The target is 2,3-bisphosphoglycerate-dependent phosphoglycerate mutase from Bacteroidota: MKKYICFLIFLASITVFGQSKDEIRIIIVRHAEKMTDNPKEKDPELTTKGNERAVDLATRLHESGKIDVAYTTDYKRTRNTAQPTATSNKITLQIYDASKLQEFAKNVLTKDFNKTVLIVGHSNTVLETIEALGGKRPIDSIGDQEYDNAFLMLIKADGSIKTEVFKYGAPSSNTEGPQMMH

The starting design is a 66-residue minibinder: STTELARAAILLNFDLRQRRLSLERSGRGNSDEYREVEAAERAVRPMMRMIARRLREEREAAEDSN

The predicted pose of the binder on its target:
Amino acid sequence: MKKYICFLIFLASITVFGQSKDEIRIIIVRHAEKMTDNPKEKDPELTTKGNERAVDLATRLHESGKIDVAYTTDYKRTRNTAQPTATSNKITLQIYDASKLQEFAKNVLTKDFNKTVLIVGHSNTVLETIEALGGKRPIDSIGDQEYDNAFLMLIKADGSIKTEVFKYGAPSSNTEGPQMMH
Amino acid sequence: STTELARAAILLNFDLRQRRLSLERSGRGNSDEYREVEAAERAVRPMMRMIARRLREEREAAEDSN
């Protein structure tokens, strides 16, 4: 409950002003639940539960305000996680290369000032993306079955950077509440 | 514009941070270059705060004119 209240308060502050002002507002998530039934499949689709999570993300973000840009890696699971949000906001997905996160971070800083941004990545890249953007990792790692973290970053004109982690949607692993780095 | 100054200051701060971290990763955290970059990074922050204040003042003035 604390996790959803904090997330709602953060998103509500975005709604009060309509759009990001004098900052970059960033929501970062791992792709939603993926199919695992074929171990040879290198680009699996989302499960039914994963598609529900993608829709829940879009619904929650839509209630809080406009998403101006959505970035994903070029995999079905990441694109499909972002697609309901992109559709709801009438934007197209922008593809980024997770092996070049410093270049990606610089692109965001150059182009997305005063915008609200969705970034969809992977369990082994999301925290590194936070660091590339200049934030501090709020947790040490993301577990293989952990799909319910939303990372919220504010990169402000005064040079301050705030990073928070919250749970969203259906619990993935029977774990409740955010896992904070120490 | 003030917005363009804010963007440039954010990018400068980012570039300085990346250079400092690169020097740390290469074992040069005690070098003169590291100290110079760190000092520049500290010096950029008051400038960023001043730009941010001006942005806020400009937005408040524009909102009051509506």

The site centres on the target's hydrophobic Leu109 and Phe113, with polar residues around them. Binder helix 1 covers this patch with Thr3, Ala6, Ile10, Leu11 and Phe14, while its Asp15 forms a salt bridge with target Lys106. Helix 2 lays Met48 and Ala52 against the target loop from Ala157 to Gly159, rests Leu55 on target Asp22 and Phe113, and pairs Arg59 with that aspartate. All structures and binding outcomes here are computer predictions, not measurements.

Each trial makes swaps in the working design, the best binder so far.

Q: Is the L11G, R56K variant predicted to lose or gain affinity relative to the starting design?

A: It gains predicted affinity, and both swaps are kept. In helix 1, Leu11 lay against target Leu109, whereas glycine only grazes target Lys106 and Thr110. Helix 2 position 56 brushes target Asp22 either way. The binder shifts, bringing Phe14 onto target Gln102 and taking Met48 off target Gly159. Removing bulk may let helix 1 settle better, though neither swap is tested alone.

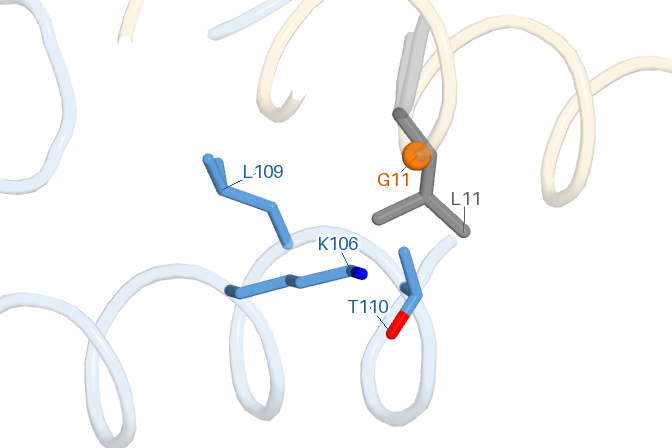
L11G beside target Lys106, Leu109 and Thr110, with the old side chain gray, the new one orange and target residues blue. Only one of the repeated predictions is pictured each time, with dashes for its possible hydrogen bonds; the text goes by what most predictions agree on, which may be fewer bonds.

Q: Is the predicted effect of R7A, I10V and L55F on affinity enhancing, neutral or detrimental?

A: Strongly detrimental, and the variant cannot be placed reliably. Binder Arg7 hydrogen-bonded to the backbone of target Thr110, while binder Ile10 and Leu55 met target Phe113 from different helices. Shortening the first two may leave gaps, and enlarging the third may crowd the site, but their effects cannot be separated.

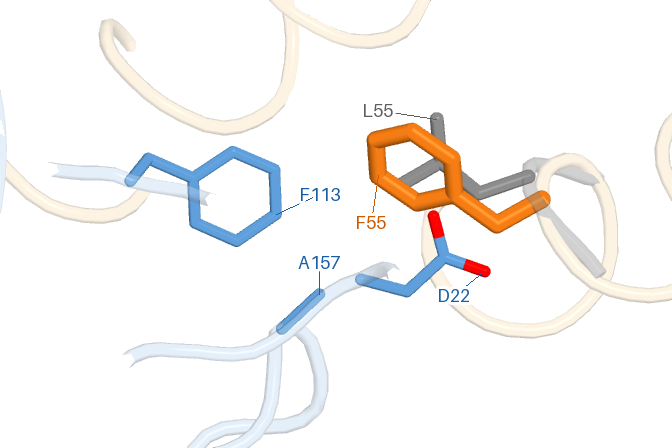
L55F overlaid on the earlier design's pose, with target Asp22, Phe113 and Ala157.

Q: What is the expected affinity change for the R17L, Q18W, E63D variant?

A: A large decrease. In helix 1, Trp18 gives up glutamine's hydrogen bond to target Gln102, though it still lies against that residue and bonds to the backbone of target Ala132. Binder position 17 trades a glancing contact with target Glu131 for one with Gly134, and position 63 stays free. The lost polar groups may matter, but the contacts do not explain so large a fall.

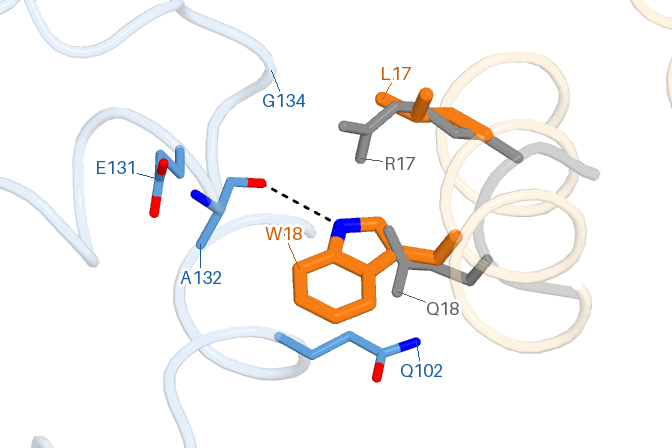
Q18W and R17L with target Gln102, Glu131, Ala132 and Gly134.

Q: How does predicted affinity change with R7M and F14L?

A: It falls. Binder Met7 lies against target Thr110 and Phe113 but cannot donate arginine's hydrogen bond. Leu14 keeps the former ring's contacts with target Ala105, Lys106 and Leu109, and exchanges Gln102 for Leu133. New contacts from binder Asp15, Arg17 and Gln18 apparently fail to make up for the missing bond, the missing ring or both.

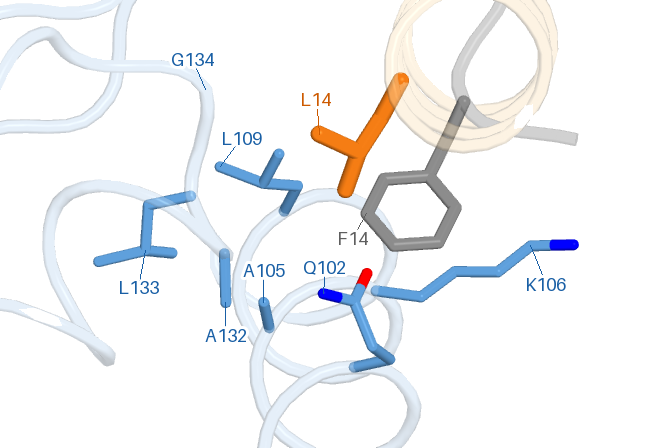
F14L among target Gln102, Ala105, Lys106, Leu109 and Leu133.

Q: Going by the predictions, should the combination R49L, A52E, L55E and R59I be avoided?

A: Yes, predicted binding drops sharply, with no dependable placement. In helix 2, Arg49 skimmed target Asp158, Ala52 sat against target Ala157 and Asp158, and Leu55 and Arg59 both met target Asp22. The swaps remove positive charges and add negative ones beside these aspartates, so repulsion is a plausible cause.

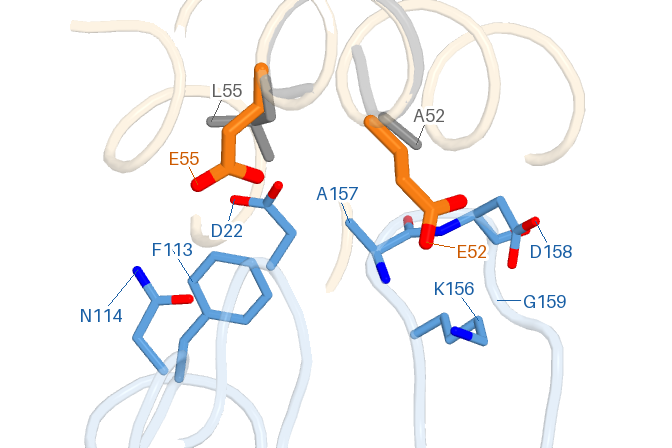
A52E and L55E overlaid on the earlier design's pose, with target Asp22, Phe113, Ala157 and Asp158.

Q: Would the L55A, R59Q variant be expected to lose or gain affinity relative to the working design?

A: It loses heavily in the prediction, and its position becomes uncertain. Alanine lacks the reach of binder Leu55 toward target Phe113, and neutral glutamine cannot reproduce Arg59's salt bridge to target Asp22. No acid is added here, which suggests that simply weakening this end of helix 2 is costly.

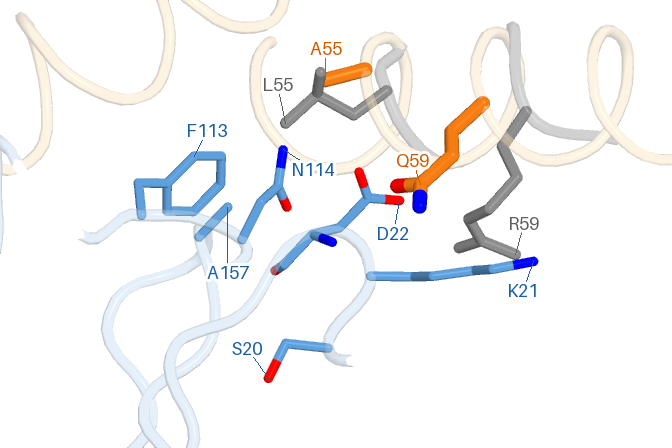
L55A and R59Q overlaid on the earlier design's pose, with target Lys21, Asp22 and Phe113.

Q: How would you classify the modelled effect of Q18M, A62R and N66Q on affinity: enhancing, neutral or detrimental?

A: Enhancing, and all three join the working design. Binder Met18 loses the hydrogen bond to target Gln102 but stays against it, so that bond appears dispensable. Binder Met48 regains target Gly159, while positions 62 and 66, near the binder's end, make no lasting contact before or after. Flexible methionine may fit this edge well, but its contribution is not isolated.

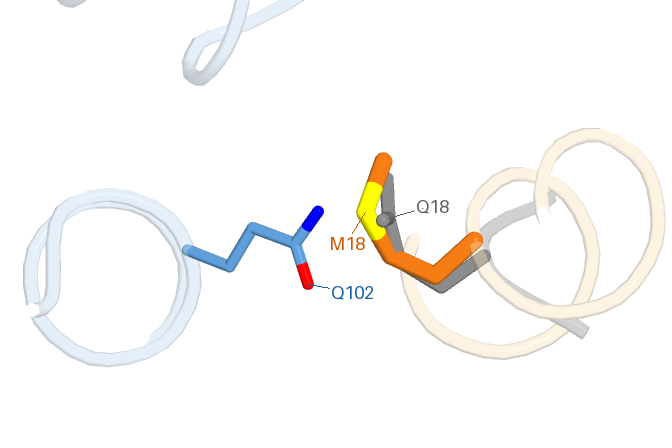
Q18M beside target Gln102.

Q: What affinity change is expected from R7A, F14L, M48F and E63N?

A: A large decrease, with no trustworthy bound arrangement. The binder again gives up Arg7's bond to target Thr110 and the Phe14 ring over target Leu109. A stiffer ring replaces Met48 against target Asp158 and Gly159, while Glu63 had only brushed target Lys21. The earlier losses involving positions 7 and 14 make those swaps reasonable suspects.

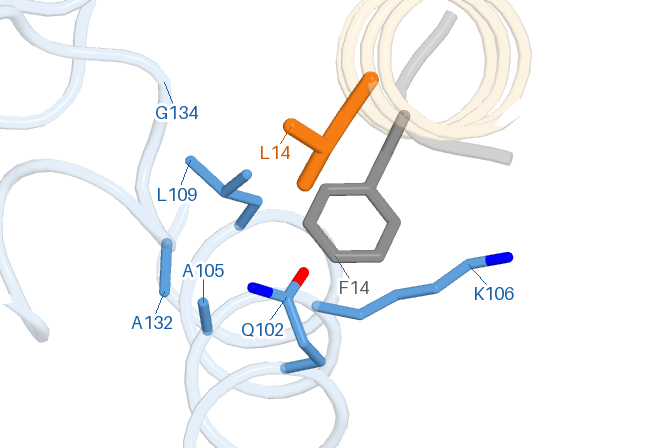
F14L with target Gln102, Ala105, Lys106 and Leu109.

Q: What happens to predicted affinity with D15N and R25L?

A: It falls steeply, and the binder finds no clear position. Both swaps are in helix 1, where Arg25 only grazed target Gln102 but Asp15 formed a salt bridge with target Lys106. Asparagine keeps roughly the shape of aspartate without its charge, so the lost ion pair is the likelier explanation.

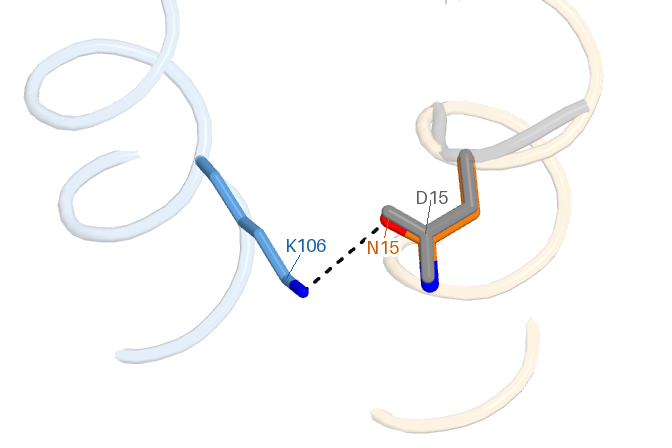
D15N beside target Lys106.

Q: On computed affinity, should the set G11T, D15Y, M48H and A52M be avoided?

A: Yes, computed binding drops greatly, leaving the complex poorly defined. Tyrosine removes the charge that paired binder Asp15 with target Lys106. Thr11 adds bulk near target Lys106 and Thr110, Met52 adds bulk against target Ala157 and Asp158, and His48 brings a polar ring to that same loop. Any of these could contribute.

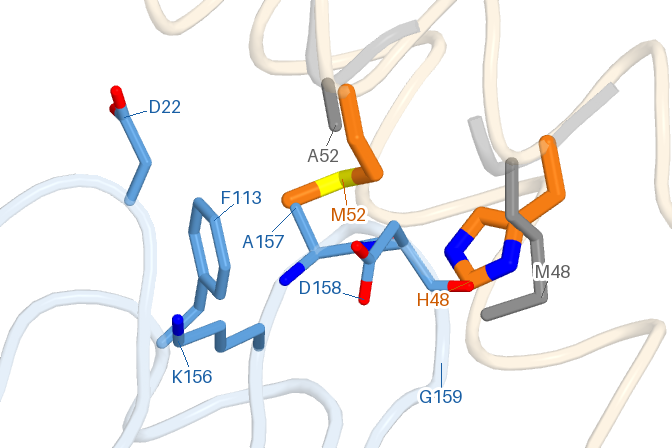
M48H and A52M overlaid on the earlier design's pose, with target Ala157, Asp158 and Gly159.

Q: Does the A52G, L55M variant lose or gain predicted affinity against the working design?

A: It loses a great deal. Binder Met55 retains leucine's contacts with target Asp22 and Phe113. Gly52, however, hardly reaches target Ala157 and lets go of Asp158, and binder Met48 slips off target Gly159. Alanine's methyl group may both fill a small space and steady helix 2, although a cost from methionine cannot be excluded.

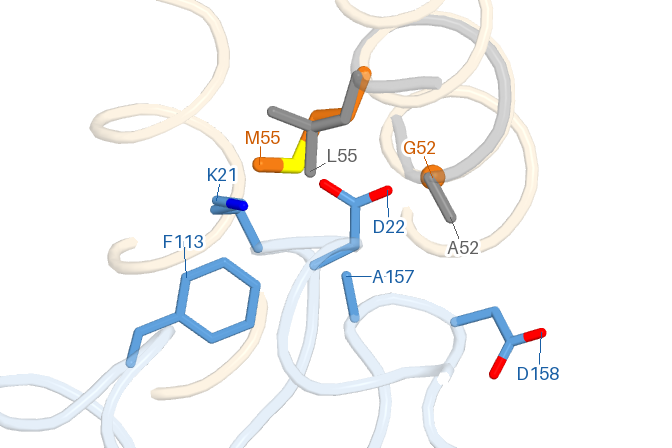
L55M and A52G with target Asp22, Phe113, Ala157 and Asp158.

Q: Are R45L and E63Q together predicted to be enhancing, neutral or detrimental?

A: Neutral, so the working design stays as it is. Binder Arg45 lightly touched target Asp158 and Gly159, and leucine still skims Asp158. Binder position 63 loses its faint contact with target Lys21. These helix 2 charges seem peripheral, despite lying near opposite charges.

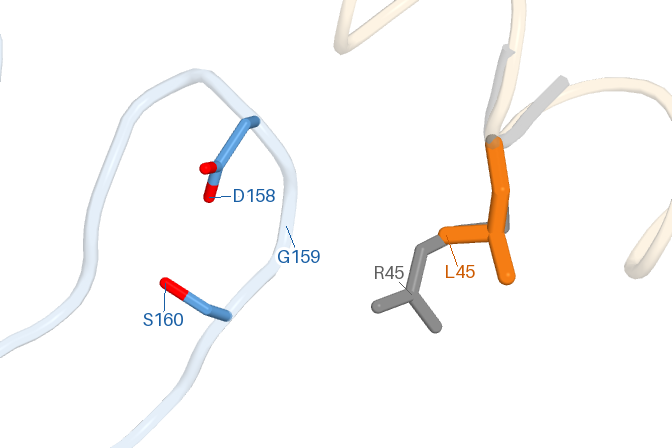
R45L near target Asp158, Gly159 and Ser160.

Q: What is the expected affinity change for the I10F, E36A variant?

A: None to speak of, and the pair is not adopted. Binder Phe10 keeps isoleucine's contacts with target Leu109 and Phe113 and extends to Ile155. Helix 2 position 36 stays clear of the target. The hydrophobic patch appears to have room for a ring, without an evident benefit here.

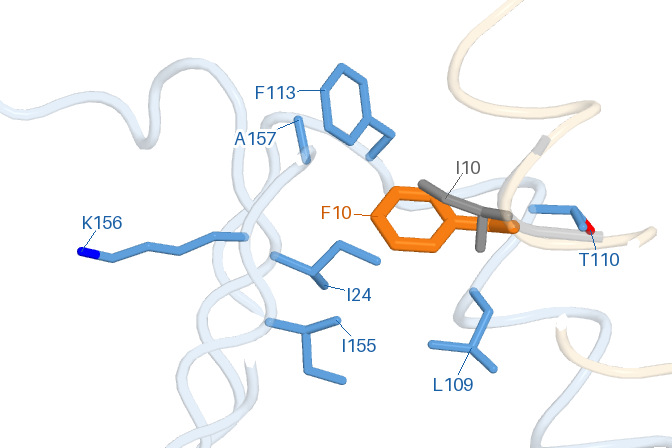
I10F among target Leu109, Phe113, Ile155 and Ala157.

Q: How would you describe the change in predicted affinity from R25Q and R59H?

A: Predicted affinity falls. Binder His59 still lies against target Lys21 and avoids arginine's like-charge encounter with it, but the salt bridge to target Asp22 becomes a hydrogen bond. Binder position 25 loses a slight contact with target Gln102. Histidine is mostly uncharged, so the missing ion pair probably outweighs any relief from repulsion.

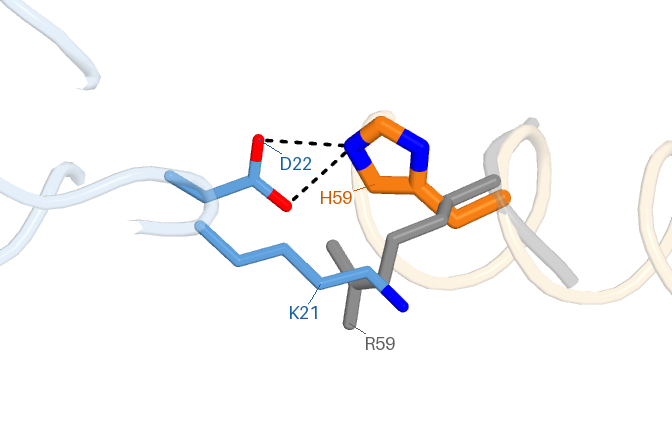
R59H beside target Lys21 and Asp22.

Q: Do the predictions say that P46A with E57R should be avoided?

A: No, the pair boosts predicted binding and is carried forward. Neither helix 2 position holds a lasting target contact before or after, and binder Met48 loses target Gly159, so the contacts do not explain the gain. Replacing proline, which disrupts helical hydrogen bonding, may stabilize the helix.

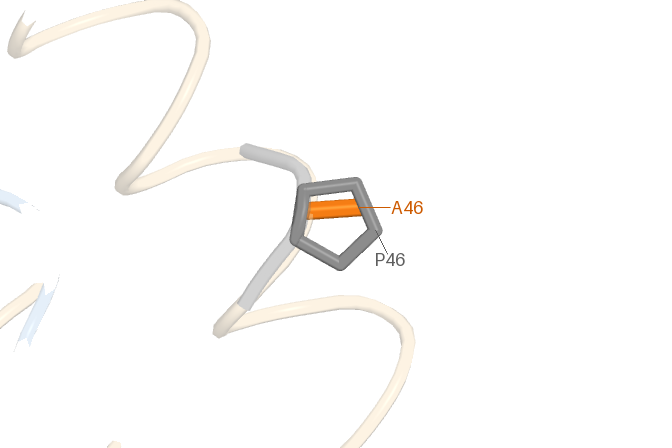
P46A, with no target residue close enough to be drawn.

Q: Is the R7Y, F14E variant modelled to lose or gain affinity relative to the working design?

A: It loses modelled affinity by a wide margin and has no reliable placement. Binder Phe14 covered target Gln102, Ala105, Lys106 and Leu109, and glutamate would put a charge on that partly hydrophobic surface. Tyrosine also replaces the binder arginine that bonded to target Thr110. Either change could be responsible.

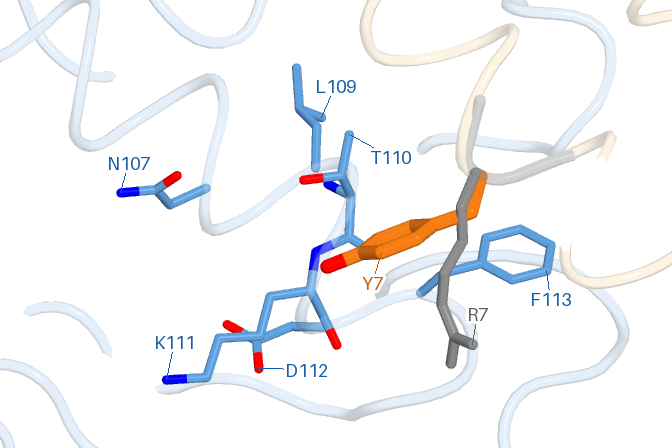
R7Y overlaid on the earlier design's pose, with target Leu109, Thr110 and Phe113.

Q: Is the predicted effect of I10F, S26Q, G29T and E60L enhancing, neutral or detrimental?

A: Enhancing, and all four are kept. Binder Phe10 adds target Ile155 and Ala157 to isoleucine's contacts with Leu109 and Phe113, and binder Met48 returns to target Gly159. Binder positions 26 (helix 1), 29 (loop) and 60 (helix 2) have no lasting contact either way. Since I10F was neutral alongside E36A, the gain may depend on these companions or on the intervening P46A and E57R.

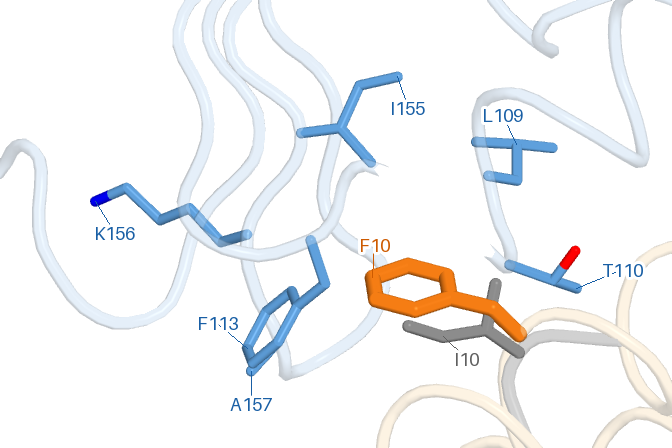
I10F with target Leu109, Phe113, Ile155 and Ala157.

This last working design is the best overall, with a confidently modelled interface and far better predicted binding than the start: STTELARAAFGLNFDLRMRRLSLERQGRTNSDEYREVEAAERAVRAMMRMIARRLKRERLAREDSQ

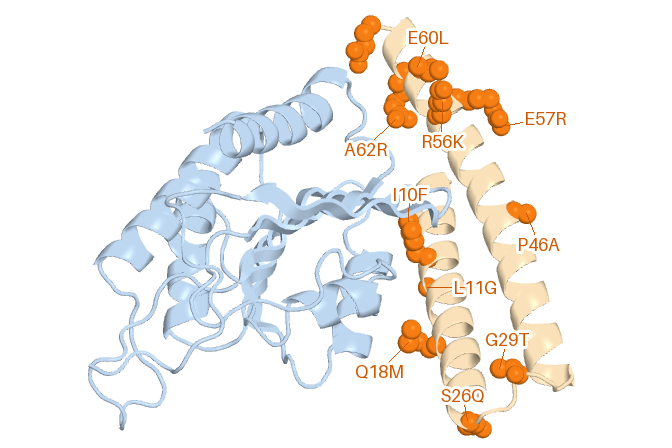
The whole final complex, with the target pale blue, the binder pale orange and side chains that differ from the start as orange spheres.

The predictions favor a binder that covers target Leu109 and Phe113 with hydrophobic side chains: phenylalanine at binder position 14, phenylalanine or isoleucine at 10, and leucine at 55, supported by Thr3 and Ala6. Around that core, they favor binder Asp15 opposite target Lys106, Arg59 opposite target Asp22, and Arg7 against target Thr110. Small residues appear to suit close approaches, with glycine at binder position 11 and alanine at 52. Flexible methionines fit the edges, at 18 against target Gln102 and at 48 against target Asp158 and Gly159.

The predictions disfavor removing either salt bridge, placing acids near target Asp22 and Asp158, replacing binder Arg7, Phe14 or Leu55, changing the size of Ala52, and combining Leu17 with Trp18. Because every trial combines swaps, each of these preferences is an inference, firmest where several trials agree.